# Side-chain replacements in a minibinder against glycosyl transferase family 2

The target is a glycosyl transferase family 2 protein from Actinomycetes.

Target sequence: MNRSTSAIAVVIVTYNSAGQLGTVLDSLSAGCDGVDLVDVVVADNLSTDDTVDVAKQPRDIPVRVVQLGRNAGYAAGVNAAVASLTAHVDAYLLLNPDITMHPRSAVPLAHALGQGARAIVFPQLRNPDGTLQPSLRRKTTLPRTVAEALVGGGLASRLGGLGELIMESEHYHSAGPTVWATGAAMLVSMQATRDIGPWDESFLLYGEETEFALRAADRGWELWYEPESVMDHVGGEQTVTNPSLHALLTVNRVRLYRRRHNPVAGAVHYGAVTLGEALRAVGGRRTAQAALAALLCPSRRLRELPGDAVAPGHG

Starting binder sequence: MTFEEDLEAYKKLFEIAFKRFLKTYKKLKEQGNPKKAIILFIIFLIIFYLLYLTFVEELKEYNS

The predicted pose of the binder on its target:
Amino acid sequence: MNRSTSAIAVVIVTYNSAGQLGTVLDSLSAGCDGVDLVDVVVADNLSTDDTVDVAKQPRDIPVRVVQLGRNAGYAAGVNAAVASLTAHVDAYLLLNPDITMHPRSAVPLAHALGQGARAIVFPQLRNPDGTLQPSLRRKTTLPRTVAEALVGGGLASRLGGLGELIMESEHYHSAGPTVWATGAAMLVSMQATRDIGPWDESFLLYGEETEFALRAADRGWELWYEPESVMDHVGGEQTVTNPSLHALLTVNRVRLYRRRHNPVAGAVHYGAVTLGEALRAVGGRRTAQAALAALLCPSRRLRELPGDAVAPGHG
Amino acid sequence: MTFEEDLEAYKKLFEIAFKRFLKTYKKLKEQGNPKKAIILFIIFLIIFYLLYLTFVEELKEYNS
Repeated sequence: MNRSTSAIAVVIVTYNSAGQLGTVLDSLSAGCDGVDLVDVVVADNLSTDDTVDVAKQPRDIPVRVVQLGRNAGYAAGVNAAVASLTAHVDAYLLLNPDITMHPRSAVPLAHALGQGARAIVFPQLRNPDGTLQPSLRRKTTLPRTVAEALVGGGLASRLGGLGELIMESEHYHSAGPTVWATGAAMLVSMQATRDIGPWDESFLLYGEETEFALRAADRGWELWYEPESVMDHVGGEQTVTNPSLHALLTVNRVRLYRRRHNPVAGAVHYGAVTLGEALRAVGGRRTAQAALAALLCPSRRLRELPGDAVAPGHG
Repeated sequence: MTFEEDLEAYKKLFEIAFKRFLKTYKKLKEQGNPKKAIILFIIFLIIFYLLYLTFVEELKEYNS
């Protein structure tokens, strides 16, 4: 083995991903050219479509399927895939099923991960039309929460520092530290993973990557953005249209904020989020109605991935 | 971000939020839902008061 080449496993968590999985898998050979790709793991949440059949199709690189046997969520898939690794692995490249790697895009990620105490390195994401897909996020604050309550996350992000999502393209030109980012693609250090522990499976979907990233930061690890790595990502803001996914995202944002702040700040954040969803729900927005129900009635919160879910990062 | 940039962001936020509020409010009244229109107005006022509080806290940072 060349000691200058990182040993990397690819991890892809699936649930009803048959329409997307072939494309991401077919991109791995070229995308990982220049690193030591030692394993490719598809961790399946008991898909009901052809996902597992697609994963098992013959390819230049062998693909292993780890079947969870239940609809357990994204974090459970990551933990199962990582636990299944038997070869030496320096890092795992976690990819949503709707990612396509550009050629050699793993190389700058591996290089950046090796520069200091970095737990996670994020690539630049591009839309299918070749334009930048904003992915970097600012810290959640009460002013940003209130702005999002009034106008929604999308428009708040276009108002400079009042949005969590960084929309300004100049922030994407240079490599640098980040607070957190969309979890559609990331290279995660195995050393950091051993230090931090497993992903929190209670989140089901959304927020689990942020929770892991925040624990990494608590222990002194850096999160890094590397624009020399480029990947295409189809997904984006899918929680805008799917009521069940929007509700899950919203509840998990409240849960995460409460874990990280005192009870008074947590109550104010919860109140602002709830009032924002109530504002839109009264106006007839179905996604907001689902979120409001889940915020007010814990029995309405999802315990498994909905049948139409793909496991995207925050959107 | 400078004070002027923050102020401009808050102004634009208010414009967008108020325009959307008015559109939805008129729609609810036209649909014969005056109770929902009143609820919407109350919720809007509460969230706008929270926005005002966040702006006041930010002003203290600029003046300190």

All structures and binding effects described here are computed predictions, not experimental measurements.

## Trial 1: Ala9 to Ile

Replacing Ala9 with Ile in the binder's first helix makes predicted binding far weaker. Alanine rests against target Leu162, whereas the variant cannot be placed on the target with confidence. A bulky, branched side chain may not fit here, and Ala9 stays.

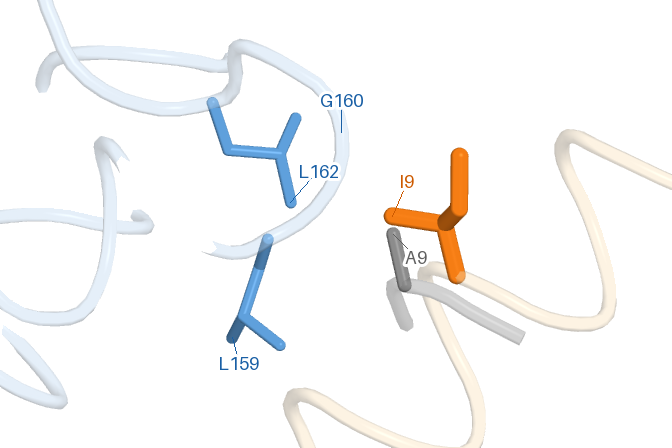
Ala9 to Ile, with the old side chain gray, the new one orange, and target Leu159, Gly160 and Leu162 blue. Dashes in these pictures mark polar contacts in a single prediction; the discussion ignores those that don't recur across predictions.

## Trial 2: Ala17 to Ser

Ala17 to Ser, also in the first helix, leaves predicted binding about the same. Both small side chains contact target Leu150, and binder Met1 gains a contact with target Gly161. The added hydroxyl brings no evident benefit, so alanine remains.

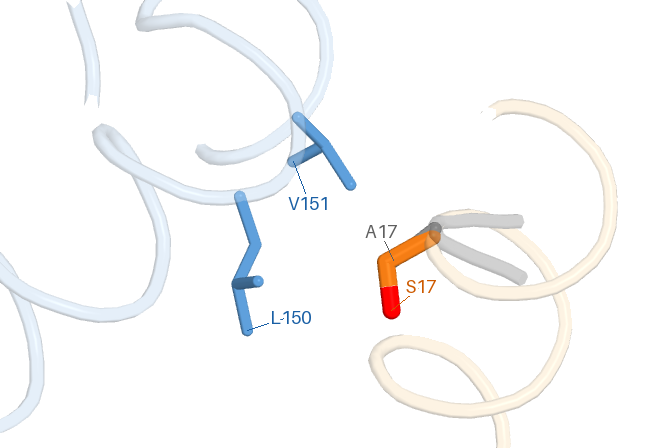
Ala17 to Ser, shown with target Leu150 and Val151.

## Trial 3: Thr24 to Gln and Phe48 to Ala

With Thr24 to Gln in the first helix and Phe48 to Ala in the second, the modelled interface improves. Residue 24 only grazes target Gly283 before and after. Phe48 has no steady target partner, and Ala48 just brushes target Leu150. These contacts do not explain the gain, and neither replacement can be credited alone. Both are carried forward.

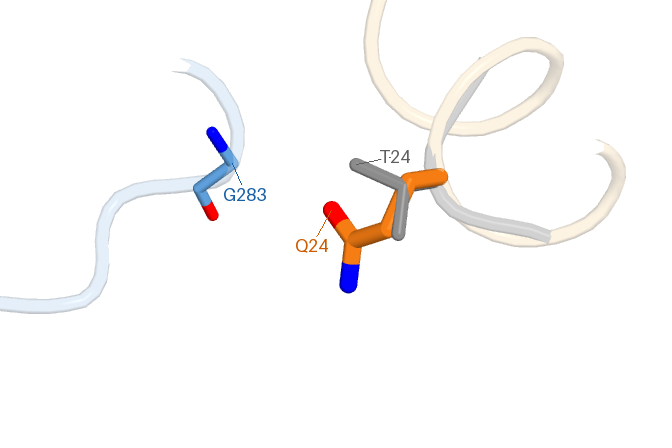
Thr24 to Gln, shown with target Gly283.

## Trial 4: Leu13 to Val

Leu13 to Val outperforms the best design so far in silico and is kept. From the first helix, leucine meets target Ala147, Leu150, Val151, Leu159 and Leu162, and valine retains all but Leu162. Binder Gln24 also gains a hydrogen bond to the backbone of target Gly283. A shorter side chain that is still hydrophobic may let the helix settle more comfortably against this nonpolar patch.

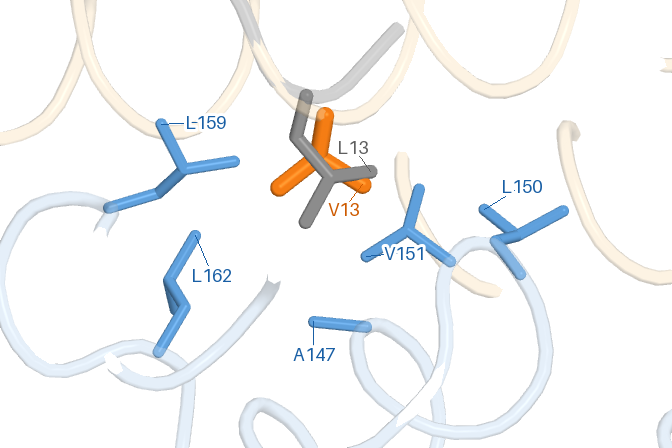
Leu13 to Val among target Ala147, Leu150, Val151, Leu159 and Leu162.

## Trial 5: Ile47 to Leu

Ile47 to Leu, in the second helix, gives a better predicted binder and is adopted. Both residues contact target Leu150 and Leu275, but leucine trades Leu279 for Ala149. Leucine branches farther from the backbone, which may suit the shape of this surface. The gain comes despite the loss of binder Gln24's hydrogen bond.

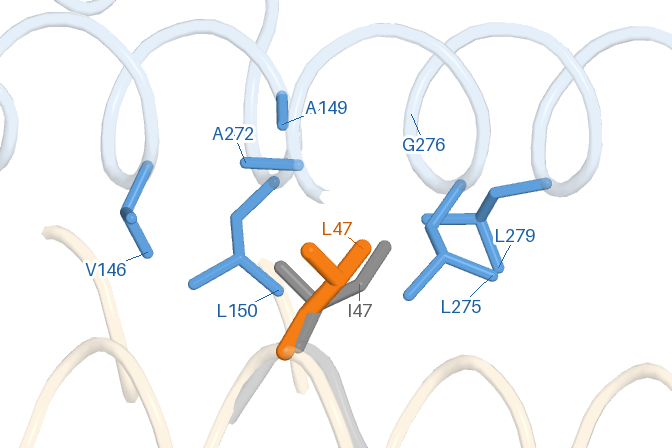
Ile47 to Leu, with target residues including Ala149, Leu150, Leu275 and Leu279.

## Trial 6: Ala9 to Gly and Ile43 to Leu

Combining Ala9 to Gly with Ile43 to Leu is expected to hurt, and neither is kept. Gly9 only skims target Leu159 and Leu162, losing alanine's firmer contact with Leu162. In the second helix, Leu43 holds target Ala278 and Leu279 but loses Leu275. Glycine also tends to destabilize helices, though either replacement could be responsible.

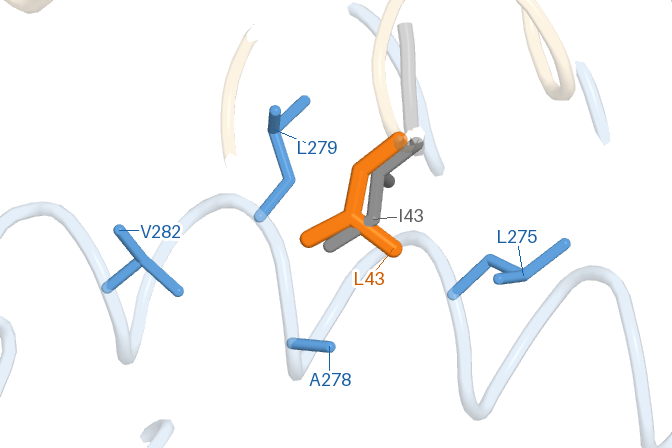
Ile43 to Leu, shown with target Leu275, Ala278, Leu279 and Val282.

## Trial 7: Ile43 to Val and Glu58 to Phe

Ile43 to Val with Glu58 to Phe makes little difference in silico. Val43 keeps target Leu275 and Leu279 while giving up Ala278. Late in the second helix, Glu58 grazes target Pro143, and phenylalanine finds no steady partner for its ring. The pair is set aside.

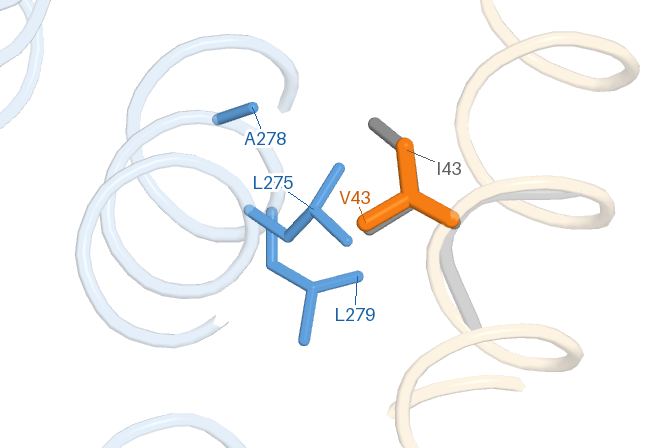
Ile43 to Val beside target Leu275, Ala278 and Leu279.

## Trial 8: Arg20 to Gln

Predicted binding is essentially unchanged by Arg20 to Gln in the first helix. Arginine donates a hydrogen bond to the backbone of target Val151, while glutamine only brushes Leu150, Val151 and Leu155. That bond therefore seems dispensable, but with nothing gained, Arg20 stays.

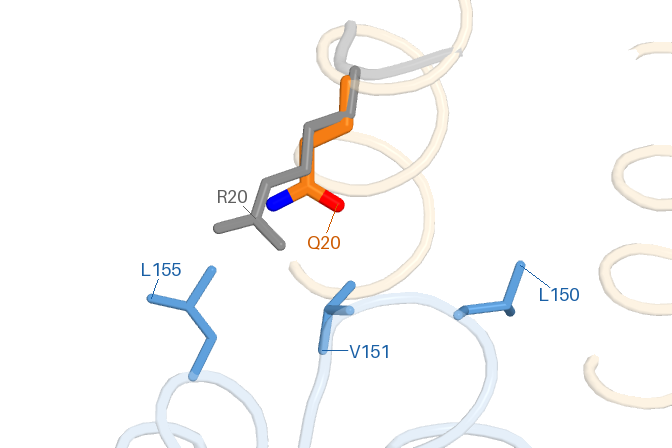
Arg20 to Gln, shown with target Leu150, Val151 and Leu155.

## Trial 9: Glu58 to Ala

Glu58 to Ala performs about as well in silico as the best design so far and is not adopted. Glutamate's faint contact with target Pro143 disappears, suggesting that this peripheral side chain and its charge contribute little.

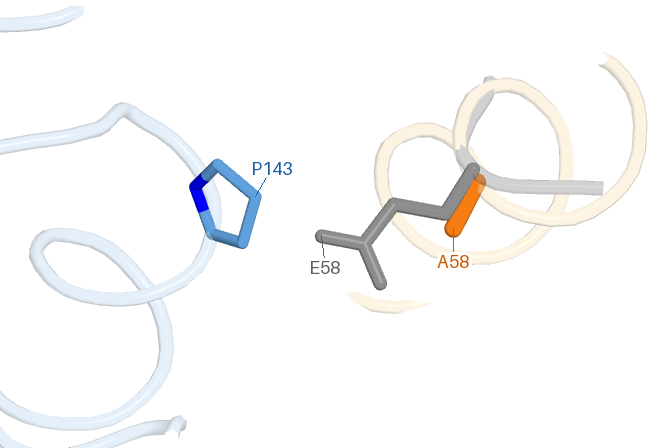
Glu58 to Ala, shown with target Pro143.

## Trial 10: Thr54 to Ala

Thr54 to Ala, in the second helix, is expected neither to help nor to hurt. Both residues lie against target Pro143, so a methyl group appears sufficient for this contact. Threonine is retained.

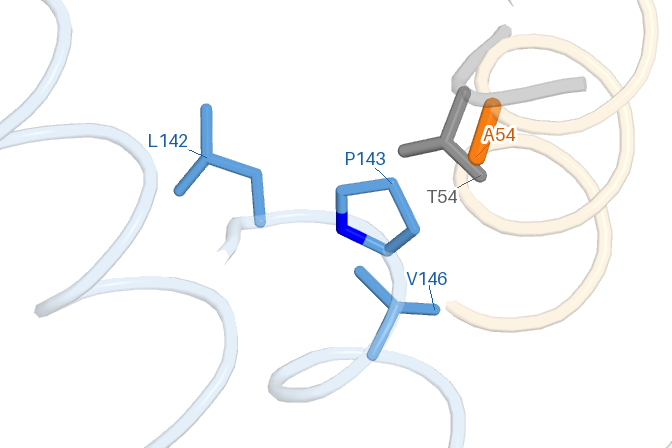
Thr54 to Ala near target Leu142, Pro143 and Val146.

## Trial 11: Met1 to Gln and Ala17 to Tyr

With Met1 to Gln and Ala17 to Tyr, the modelled interface deteriorates sharply, and both are discarded. At the binder's tip, Met1 grazes target Gly161, and Gln1 grazes Gly160 as well. Tyr17 keeps target Leu150 and reaches Leu279, but binder Phe44 loses target Leu150 and binder Leu47 loses target Ala149. The large ring plausibly crowds out these neighbours, although its effect is not isolated.

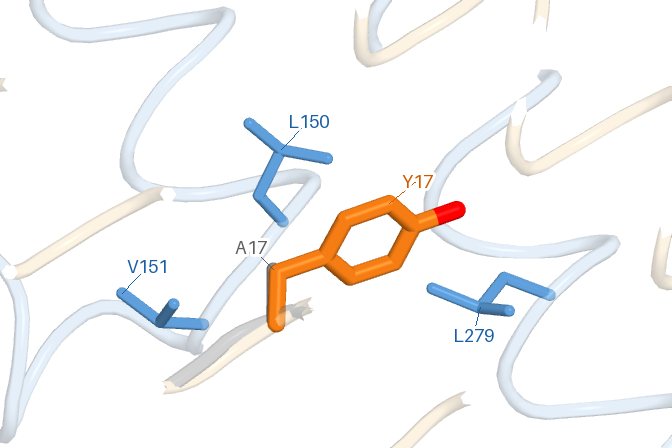
Ala17 to Tyr, shown with target Leu150, Val151 and Leu279.

## Trial 12: Leu28 to Phe

Leu28 to Phe, late in the first helix, yields a comparable predicted binder. The ring turns a glancing contact with target Val282 into a firmer one, yet this extra packing brings no clear advantage. Leu28 remains.

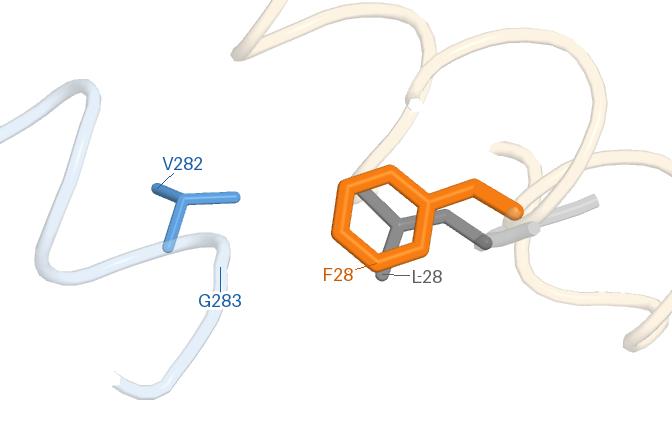
Leu28 to Phe near target Val282 and Gly283.

## Trial 13: Met1 to Ala

Met1 to Ala has no appreciable effect on predicted binding and is not kept. Methionine only skims target Gly161, and alanine makes no lasting contact, as might be expected at a loose chain end.

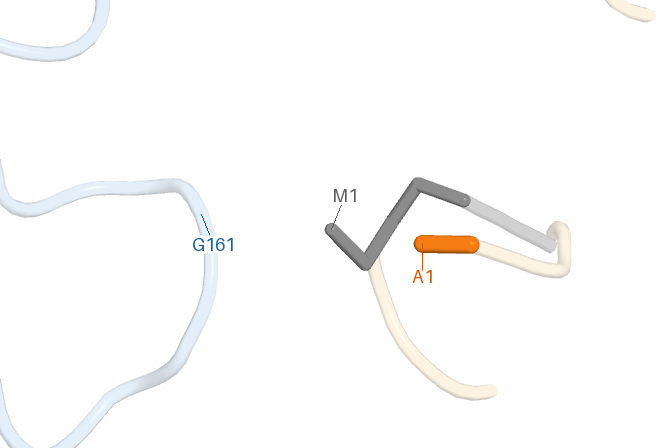
Met1 to Ala, shown with target Gly161.

## Trial 14: Leu51 to Val

Leu51 to Val, in the second helix, underperforms in silico and is rejected. Valine still meets target Val146 and Leu150, but the surrounding contacts rearrange. Binder Lys12 loses target Leu159, binder Ile46 loses target Leu275, and binder Val13 shifts from target Leu150 toward Val151. Binder Leu47 gains target Leu279, while binder Arg20 approaches the likewise positive target Arg285. The shorter side chain may seat the whole binder less favorably.

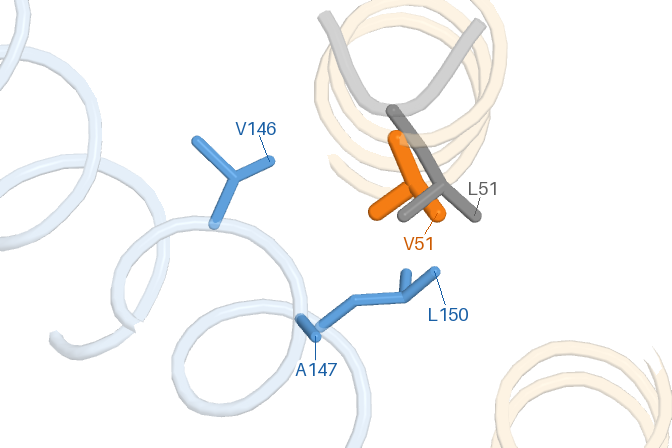
Leu51 to Val beside target Val146, Ala147 and Leu150.

## Trial 15: Ile43 to Ser and Leu45 to Ser

Ile43 to Ser with Leu45 to Ser makes predicted binding stronger, and both join the best design so far. Ser43 keeps target Leu275 and Leu279 but not Ala278, while residue 45 has no steady target contact in either form. Along the same helix, binder Ile39, Leu47 and Thr54 gain target Val282, Ala272 and Leu142, respectively. Reduced bulk may let the helix lie closer, though the two replacements' contributions cannot be separated.

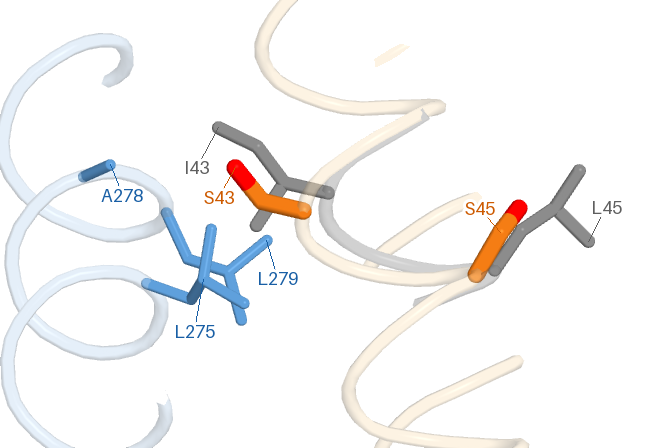
Ile43 to Ser and Leu45 to Ser, with target Leu275, Ala278 and Leu279.

## Trial 16: Tyr52 to Leu and Thr54 to Ala

After Tyr52 to Leu and Thr54 to Ala, predicted binding holds level. Neither side chain at second-helix position 52 steadily engages the target. Ala54 keeps target Pro143 and loses Leu142, apparently at little cost. Neither replacement is carried forward.

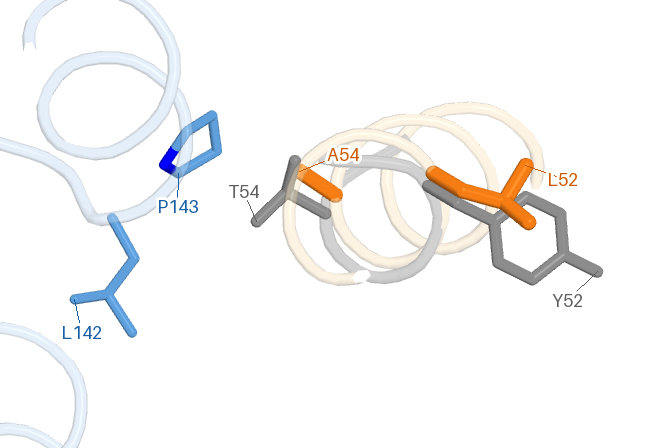
Tyr52 to Leu and Thr54 to Ala, with target Leu142 and Pro143.

## Trial 17: Lys12 to Gln and Arg20 to Met

Lys12 to Gln with Arg20 to Met gives a far poorer predicted binder and is dropped. Beforehand, Lys12 lies against target Leu159 and Arg20 hydrogen-bonds to the backbone of target Val151. The variant has no reliable modelled placement, so its contacts cannot explain the decline. Both replacements remove positive charge from the first helix, and either or both could be at fault.

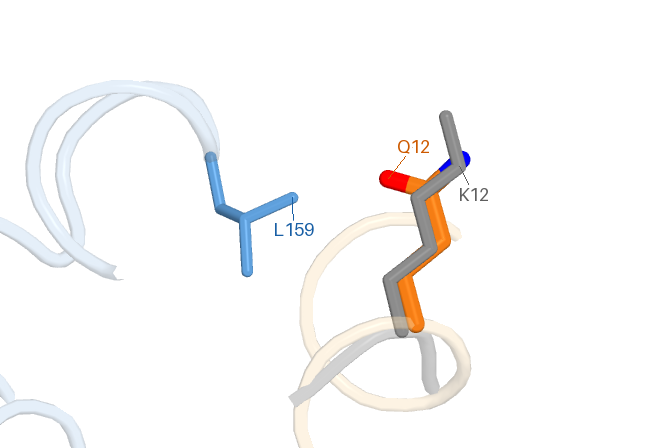
Lys12 to Gln beside target Leu159, with the variant laid onto the earlier design's pose.

## The final design

The overall best design comes from trial 15 and is a far better predicted binder than the start, with a confidently modelled interface. It carries Leu13 to Val, Thr24 to Gln, Ile43 to Ser, Leu45 to Ser, Ile47 to Leu and Phe48 to Ala.

Final binder sequence: MTFEEDLEAYKKVFEIAFKRFLKQYKKLKEQGNPKKAIILFISFSILAYLLYLTFVEELKEYNS

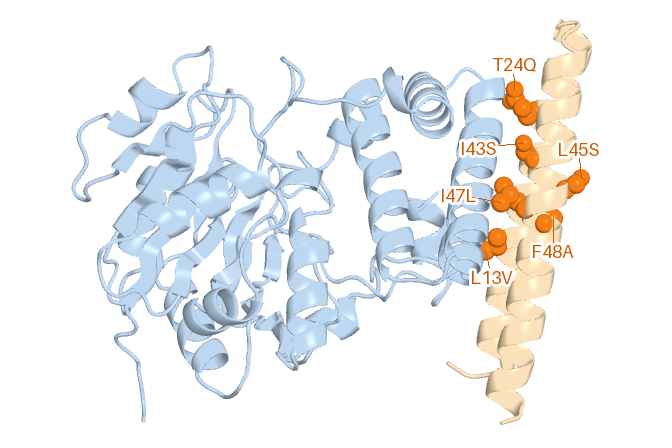
The final complex, with the target pale blue, the binder pale orange and side chains that differ from the start as orange spheres.

## What this target wants from a binder

The predictions favor well-fitted aliphatic side chains against the hydrophobic target surface around Leu150, Val151, Leu275 and Leu279. At the center of the binder's interface, they prefer valine to leucine at 13, leucine to isoleucine at 47, and leucine to valine at 51. Binder Tyr10, Ile16, Ile39, Leu40, Phe44, Ile46 and Leu50 add nonpolar contacts, although no trial varies them.

Small residues are favored at binder positions 9 (alanine) and 17 (alanine or serine). Serines at 43 and 45 are supported only as a pair, as are Gln24 and Ala48. Positions 1, 28, 52, 54 and 58 appear tolerant but show no predicted gain.

The predictions argue against isoleucine at 9 and valine at 51. They also disfavor Gly9 with Leu43, Gln1 with Tyr17, and Gln12 with Met20, even though glutamine alone is tolerated at 20. On this surface, matching the shape appears to matter more than adding hydrophobic bulk.